An arginine on a loop of the target, ringed by acidic side chains of the starting antibody Fv, was the most distinctive residue of this site. The target was large ribosomal subunit protein mL49 from Agaricomycetes.

Target sequence: MASPTTASIQPLKQLPYLIRRNANSNLPVYTDIRNAGTRHLLNVRNVEGDIDALARDISSSLFPANTSEATKMRIHTIRSRHLVIQGGRWKNEVMDWLQKRGF

Starting Fv: VH: QVQLQQSGPRLVRPSQTLSLTCAISGDSSGAIRKEDSWIRQSPSRGLEWLGRTYLYSSRSNDYAVSVKSRITVNPDTSRNQFTLQLNSVTPEDTALYYCAREVIIDSDDDGEYFHYWGQGTLVTVSS VL: QSALTQPASVSGSPGQSITISCTGTSSDVEFMYFVNWYQQHPDKAPKVLLYEDNKRPSGVSSRFSGSKSGNTASLTISGLQAEDQADYHCSSDLFGNIEVFGGGTKLTVL

Computed backbone of the complex, before any changes:
Amino acid sequence: MASPTTASIQPLKQLPYLIRRNANSNLPVYTDIRNAGTRHLLNVRNVEGDIDALARDISSSLFPANTSEATKMRIHTIRSRHLVIQGGRWKNEVMDWLQKRGF
Amino acid sequence: QVQLQQSGPRLVRPSQTLSLTCAISGDSSGAIRKEDSWIRQSPSRGLEWLGRTYLYSSRSNDYAVSVKSRITVNPDTSRNQFTLQLNSVTPEDTALYYCAREVIIDSDDDGEYFHYWGQGTLVTVSS
Amino acid sequence: QSALTQPASVSGSPGQSITISCTGTSSDVEFMYFVNWYQQHPDKAPKVLLYEDNKRPSGVSSRFSGSKSGNTASLTISGLQAEDQADYHCSSDLFGNIEVFGGGTKLTVL
């Protein structure tokens, strides 16, 4: 029911950063597992605009304050374009967080 | 075609400031990001990245820890140039200095690597 | 201090394949997010061969290939040719947007 056409073409105009979907129309959120499976990294790739603002927004709002997850989470930037999140297996949470913001 | 042309003194005395300029011409790429770096090379240390300035971004410069207290990289976009200043040099700063540019035209198909390099400037720090 | 470690030299004969390693040697370097490889002939600036571990820019021969496993990246040159005699450098980012180069590898073609 109801065509999603208008919602699917609305750009995100109010945020200081932009995350474009990849060629397969997926959010560019990738798992990168190191050290024989004991180190789990989550990458948000090809961020445009103010990546430090994105890092702050995720850090402050992905999980409620005072949760174990909020305490464990570490976010780093690479080349002003990629975001690396460590501390947990949170691909679905990050994907949902981005989708709620119109990405 | 993109060319990076370096200029600056080739002999600098200890305790003085090393200053180099990189002039960039022919870059009509329309890139969404450009990032300019200074890199040096010596037989004892190989290639050593020194610092990076970001074009089309409000991001502050990044500097290698080893030189962070002495280095400044200044862009001059009105002249398509950027400069290196390295204060309080010692003979250990003797090296071949390069400028280099990274460009991102399309975030899906590009990567971060030094696309374009200057010709190199051998700087000797000696009394 | 953390660094990327490469063998100082490797050698091979024309037509052979050779591999050059690049290993992060400390906890600060164990995260090698993207590894780039550069070729440098004498008296010339480096030229990129590979980026993002294994991607080739336009104009780079398919004889050059790359891989990464854990904290070790590898450059493989197949069908070795005389003009491959050069220095080879790996690079990667550390957290904090600091770039690090390996010490370099001199390749001799016998």

That arginine was R79, and its salt-bridge partners were H:E102, L:D93 and L:E99. The prefixes H: and L: mark the binder's heavy and light chains, target residues have none, and numbering is sequential along each chain. All structures and outcomes here came from computation, not measurement. Each mutant was built on the best design so far, called the reference, and compared with it.

## Mutant 1: H:Y54->R

On this prediction, H:Y54->R made binding no different. In CDR-H2, the tyrosine had rested against S80, and the arginine hydrogen-bonded to it instead. This small polar residue apparently accepted either kind of partner. The change was not kept.

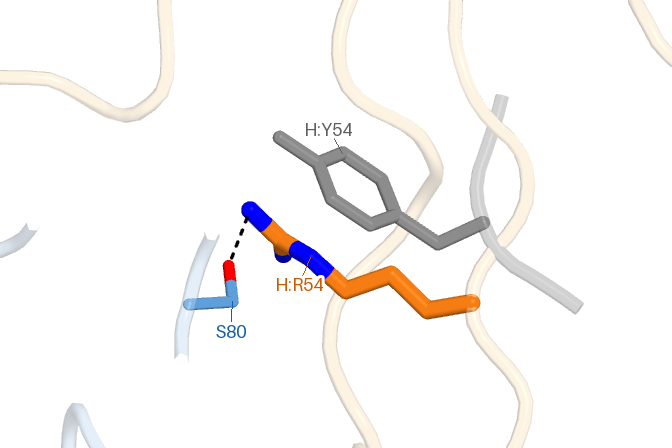
H:Y54->R beside S80, with the old side chain gray, the new one orange and the target blue. Here and below, any dashes link polar atoms that lie close in one sampled model; the description keeps to bonds found in a majority of the models.

## Mutant 2: H:R33->Y and H:S107->E

With H:R33->Y and H:S107->E together, predicted binding held. In CDR-H1, tyrosine gave up arginine's hydrogen bond to the V47 backbone but still engaged S80 and R81. In CDR-H3, glutamate lost serine's backbone hydrogen bonds to N46 and R81 and sat near the like-charged E48. A new salt bridge from H:E35 to R79 may have offset these losses. Neither change was retained.

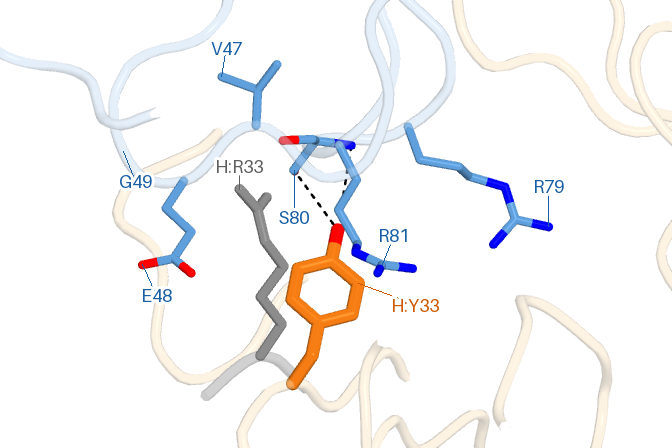
H:R33->Y with target residues V47, S80 and R81.

## Mutant 3: L:Y33->V and L:N97->P

L:Y33->V with L:N97->P gave what was predicted to be a poorer binder than the reference. The CDR-L1 tyrosine had lain across N43, I78, H82 and V84, while the CDR-L3 asparagine had touched I78 and hydrogen-bonded to the R79 backbone. The mutant could not be placed reliably. Valine's short reach or proline's inability to donate a hydrogen bond could each have been responsible.

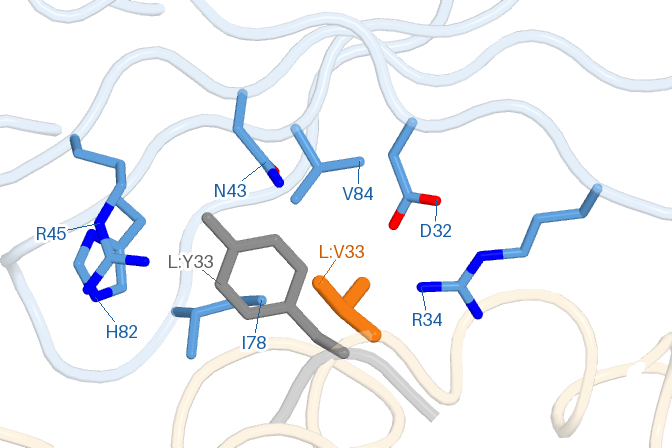
L:Y33->V with N43, I78, H82 and V84 of the target.

## Mutant 4: H:I104->T and L:Y33->N

For H:I104->T with L:Y33->N, binding was expected to fall sharply. The CDR-H3 isoleucine had leaned on R81, and the tyrosine had covered I78 and V84. Both replacements were smaller and more polar, so lost hydrophobic packing was plausible, but no dependable pose emerged to show it.

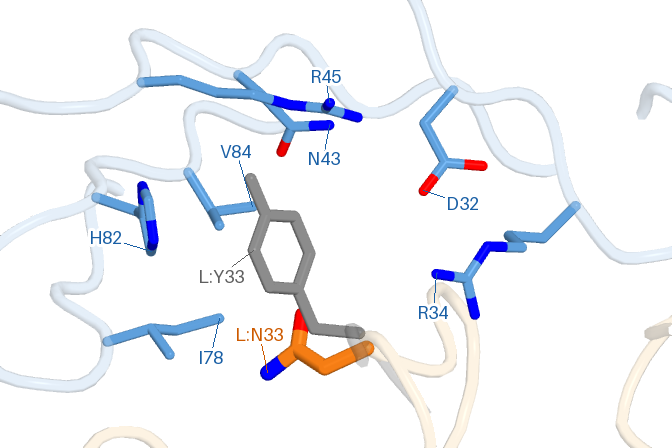
L:Y33->N laid onto the reference pose, near N43, I78, H82 and V84.

## Mutant 5: H:S107->T

Relative to the reference, H:S107->T was predicted to bind about the same. Serine had made backbone hydrogen bonds to N46 and R81, whereas threonine only grazed them, and H:E112 lost its hydrogen bond to H82. These bonds seemed to contribute little, perhaps because water could replace them. Serine stayed.

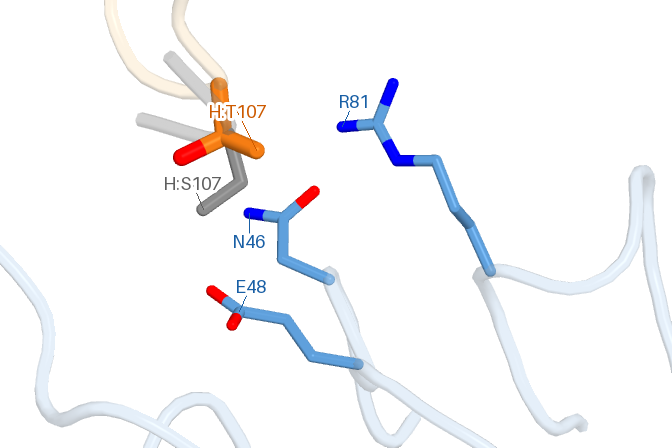
H:S107->T near target residues N46, E48 and R81.

## Mutant 6: H:S107->E and L:Y33->N

When H:S107->E and L:Y33->N were applied, computed binding went down. No trustworthy pose showed what became of the serine's bonds to N46 and R81 or the tyrosine's packing around I78. Since H:S107->E had been tolerated in mutant 2, albeit with another partner, suspicion fell on the missing ring.

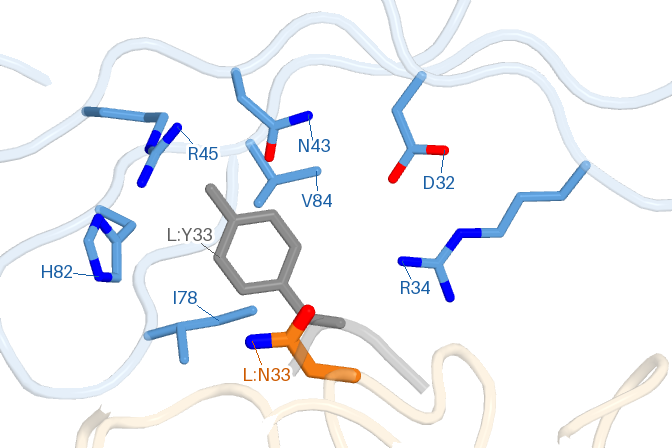
L:Y33->N with target residues N43, I78, H82 and V84.

## Mutant 7: H:R59->Q

As modelled, H:R59->Q left binding essentially unchanged. The CDR-H2 arginine had formed a salt bridge with D52. Neutral glutamine lost it, but stayed against S80 and hydrogen-bonded there, as H:Y54 now did too. The bridge therefore looked replaceable. The starting design remained the reference.

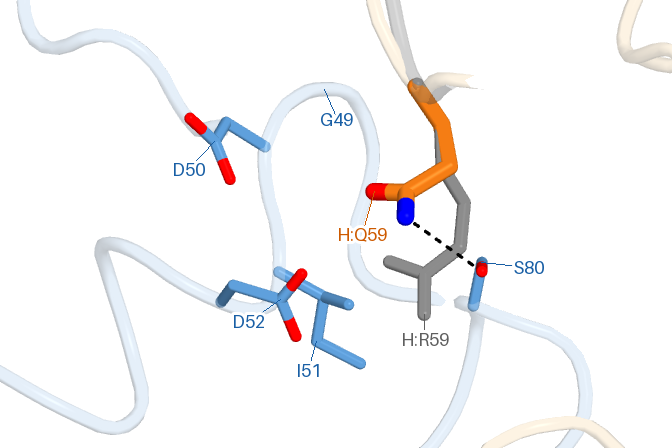
H:R59->Q near D52 and S80, with the old binder laid onto the new pose.

## Mutant 8: L:Y33->Q

With L:Y33->Q alone, predicted binding worsened greatly, and the mutant had no reliable pose. This isolated the position: glutamine could offer hydrogen bonds, but no broad, flat face to lay over N43, I78, H82 and V84. That partly hydrophobic surface appeared to need the tyrosine's coverage, consistent with the valine and asparagine mutants.

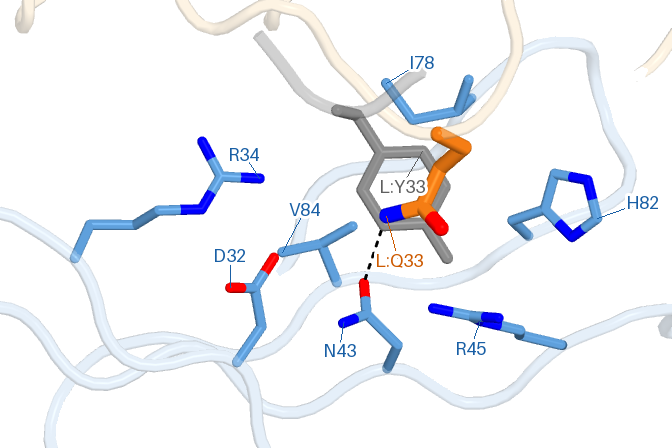
L:Y33->Q with the target's N43, I78, H82 and V84.

## Mutant 9: H:R33->F and H:E35->D

H:R33->F with H:E35->D gave a better predicted binder than the reference. In CDR-H1, phenylalanine traded arginine's hydrogen bonds to the V47 and S80 backbones for packing against E48, while still touching R81. The shorter aspartate lost glutamate's bond to S80 and found no steady partner. Removing a positive charge beside R81 may have helped, although tyrosine had done that in mutant 2 without a net gain. Neither change could be credited alone, and both entered the reference.

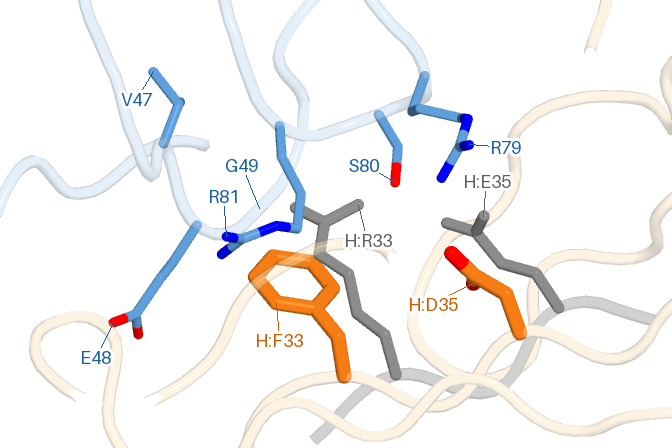
H:R33->F and H:E35->D with V47, E48, S80 and R81.

## Mutant 10: L:Y33->F and L:F95->P

For L:Y33->F with L:F95->P, the model expected binding to fall. Phenylalanine at L:33 preserved the packing against L41, I78 and V84, but not against R34. In CDR-L3, L:F95 had only brushed T77 in this reference, and proline made no lasting contact. The neighbouring L:G96 lost its backbone hydrogen bond with R79. Either the missing hydroxyl or a constrained loop could have explained the result.

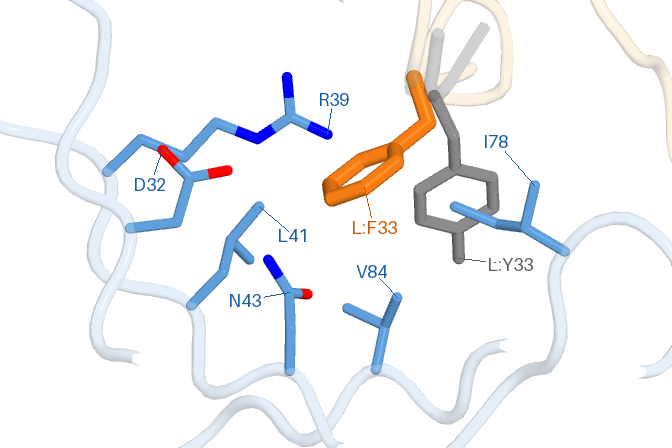
L:Y33->F near L41, I78 and V84, with the old binder laid onto the new pose.

## Mutant 11: L:G96->N

Relative to the reference, L:G96->N was predicted to bind better. The pose shifted, and this residue's backbone-to-backbone hydrogen bond moved from R79 to T77. R39 gained a backbone hydrogen bond from L:S26 and a salt bridge with L:D28, although L:E52 lost its bridge to R45. Replacing flexible glycine may have settled CDR-L3 against the target strand. The change was carried forward.

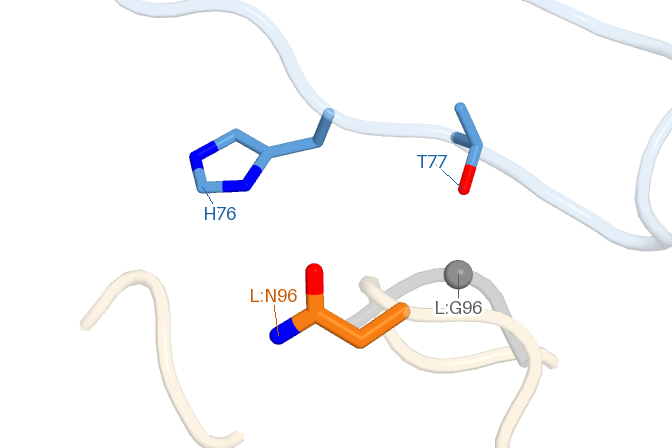
L:G96->N beside H76 and T77, with the old binder laid onto the new pose.

## Mutant 12: L:F95->P

When L:F95->P was applied alone, modelled binding went down. In the shifted pose, phenylalanine had covered H76, I78 and V84, whereas proline reached only H76. The links from L:S26 to R39 and from L:D28 to R39 and R74 also vanished. The aromatic ring seemed to help seat the light chain, and its loss might have accounted for mutant 10 too.

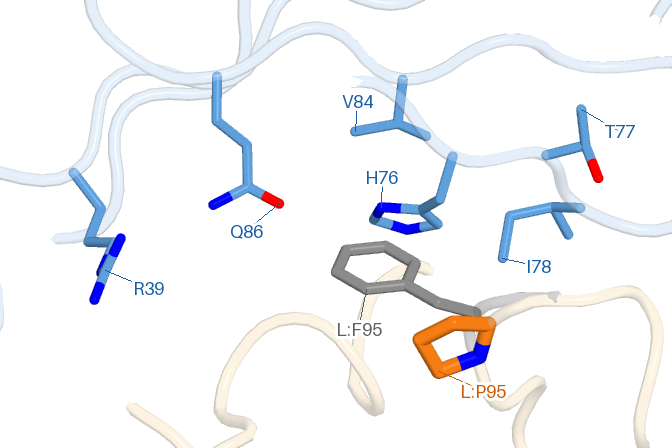
L:F95->P with target residues H76, I78 and V84.

## Mutant 13: H:E102->D and L:Y33->L

On this prediction, H:E102->D with L:Y33->L made binding weaker. The CDR-H3 aspartate preserved the salt bridge to R79. Leucine still touched I78 and V84, but lost tyrosine's packing against L41 and N43 and its hydrogen bonds to R34, N43 and R45. The links to R39 and R74 again disappeared. Leucine was the likelier cause, suggesting that hydrophobicity alone was insufficient here.

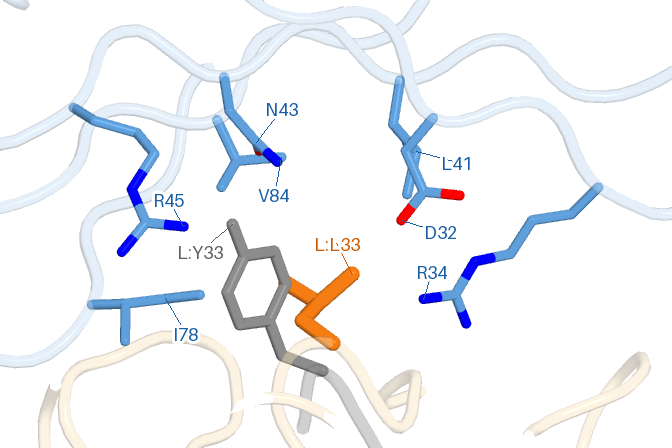
L:Y33->L with R34, L41, N43, R45, I78 and V84.

## Mutant 14: H:Y56->K

With H:Y56->K, computed binding worsened. Neither residue at this CDR-H2 position made steady contact with the target, so local contacts did not explain the result. The light chain's links to R39 and R74 were lost once more. Added positive charge may have suited this arginine-rich site poorly, though H:Y54->R had been tolerated.

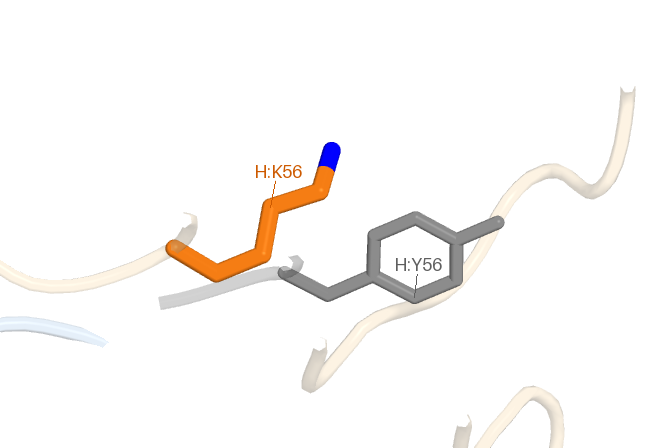
H:Y56->K, with no target residue close enough to be drawn.

## Mutant 15: H:I104->V

H:I104->V produced a better predicted binder than the reference. Isoleucine and the smaller valine both merely skimmed R81. Elsewhere, L:F95 gained contact with Q86, while packing was lost between H:E112 and R81, L:Y33 and N43, and L:D93 and R79. These contacts gave no clear reason for the gain. Valine entered the reference.

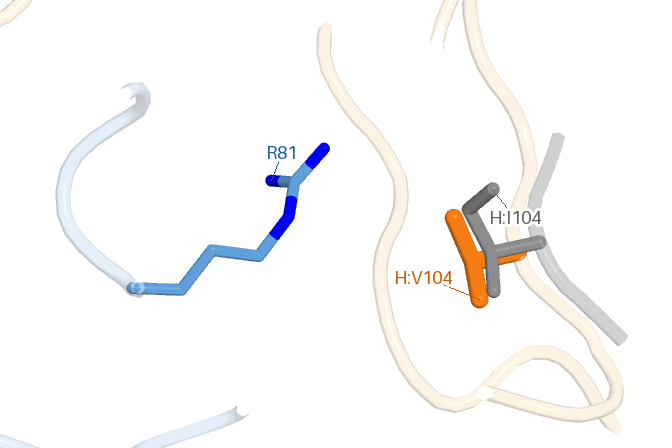
H:I104->V beside target residue R81.

## Mutant 16: L:F95->P

For L:F95->P in this new reference, binding was expected to fall steeply. Phenylalanine had now spanned H76, I78, V84 and Q86, and proline again retained only H76. L:S26 let go of R39, L:D28 of R74, and L:Y33 of L41. The penalty exceeded that in mutant 12, perhaps because the ring had more packing to lose.

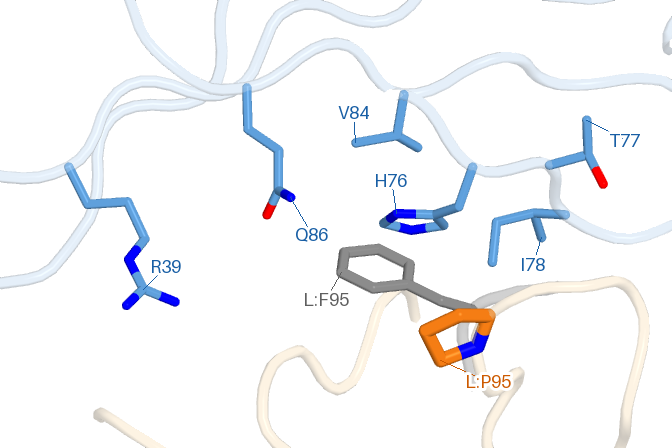
L:F95->P with the target's H76, I78, V84 and Q86.

## What the predictions favored

The best design was mutant 15, which carried H:R33->F, H:E35->D, H:I104->V and L:G96->N and was predicted to bind far better than the start.

Final Fv: VH: QVQLQQSGPRLVRPSQTLSLTCAISGDSSGAIFKDDSWIRQSPSRGLEWLGRTYLYSSRSNDYAVSVKSRITVNPDTSRNQFTLQLNSVTPEDTALYYCAREVVIDSDDDGEYFHYWGQGTLVTVSS VL: QSALTQPASVSGSPGQSITISCTGTSSDVEFMYFVNWYQQHPDKAPKVLLYEDNKRPSGVSSRFSGSKSGNTASLTISGLQAEDQADYHCSSDLFNNIEVFGGGTKLTVL

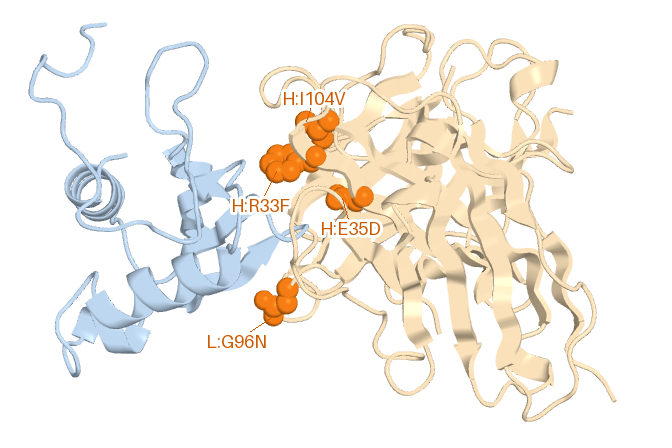
The whole final complex, with the target pale blue, the binder pale orange and side chains that differ from the start as orange spheres.

The predictions favored aromatic side chains over the target's strands. In the confidently modelled final complex, L:Y33 and L:F95 shared I78 and V84, and the tyrosine also hydrogen-bonded to N43 and R45. Asparagine was preferred to glycine at L:96, where it joined L:N97 in pairing with the T77 backbone.

Around this patch, acidic residues met the target's arginines: H:E102, L:D93 and L:E99 at R79; H:D35, H:E102 and H:E112 at R81; and L:D28 at R39 and R74. Most were never varied, so their importance was inferred from the structure. H:F33 and H:D35 were favored as a pair, as was valine at H:104, while H:54, H:59 and H:107 tolerated the replacements tried.

The changes to avoid, on these predictions, were a non-aromatic residue at L:33, proline at L:95 and lysine at H:56.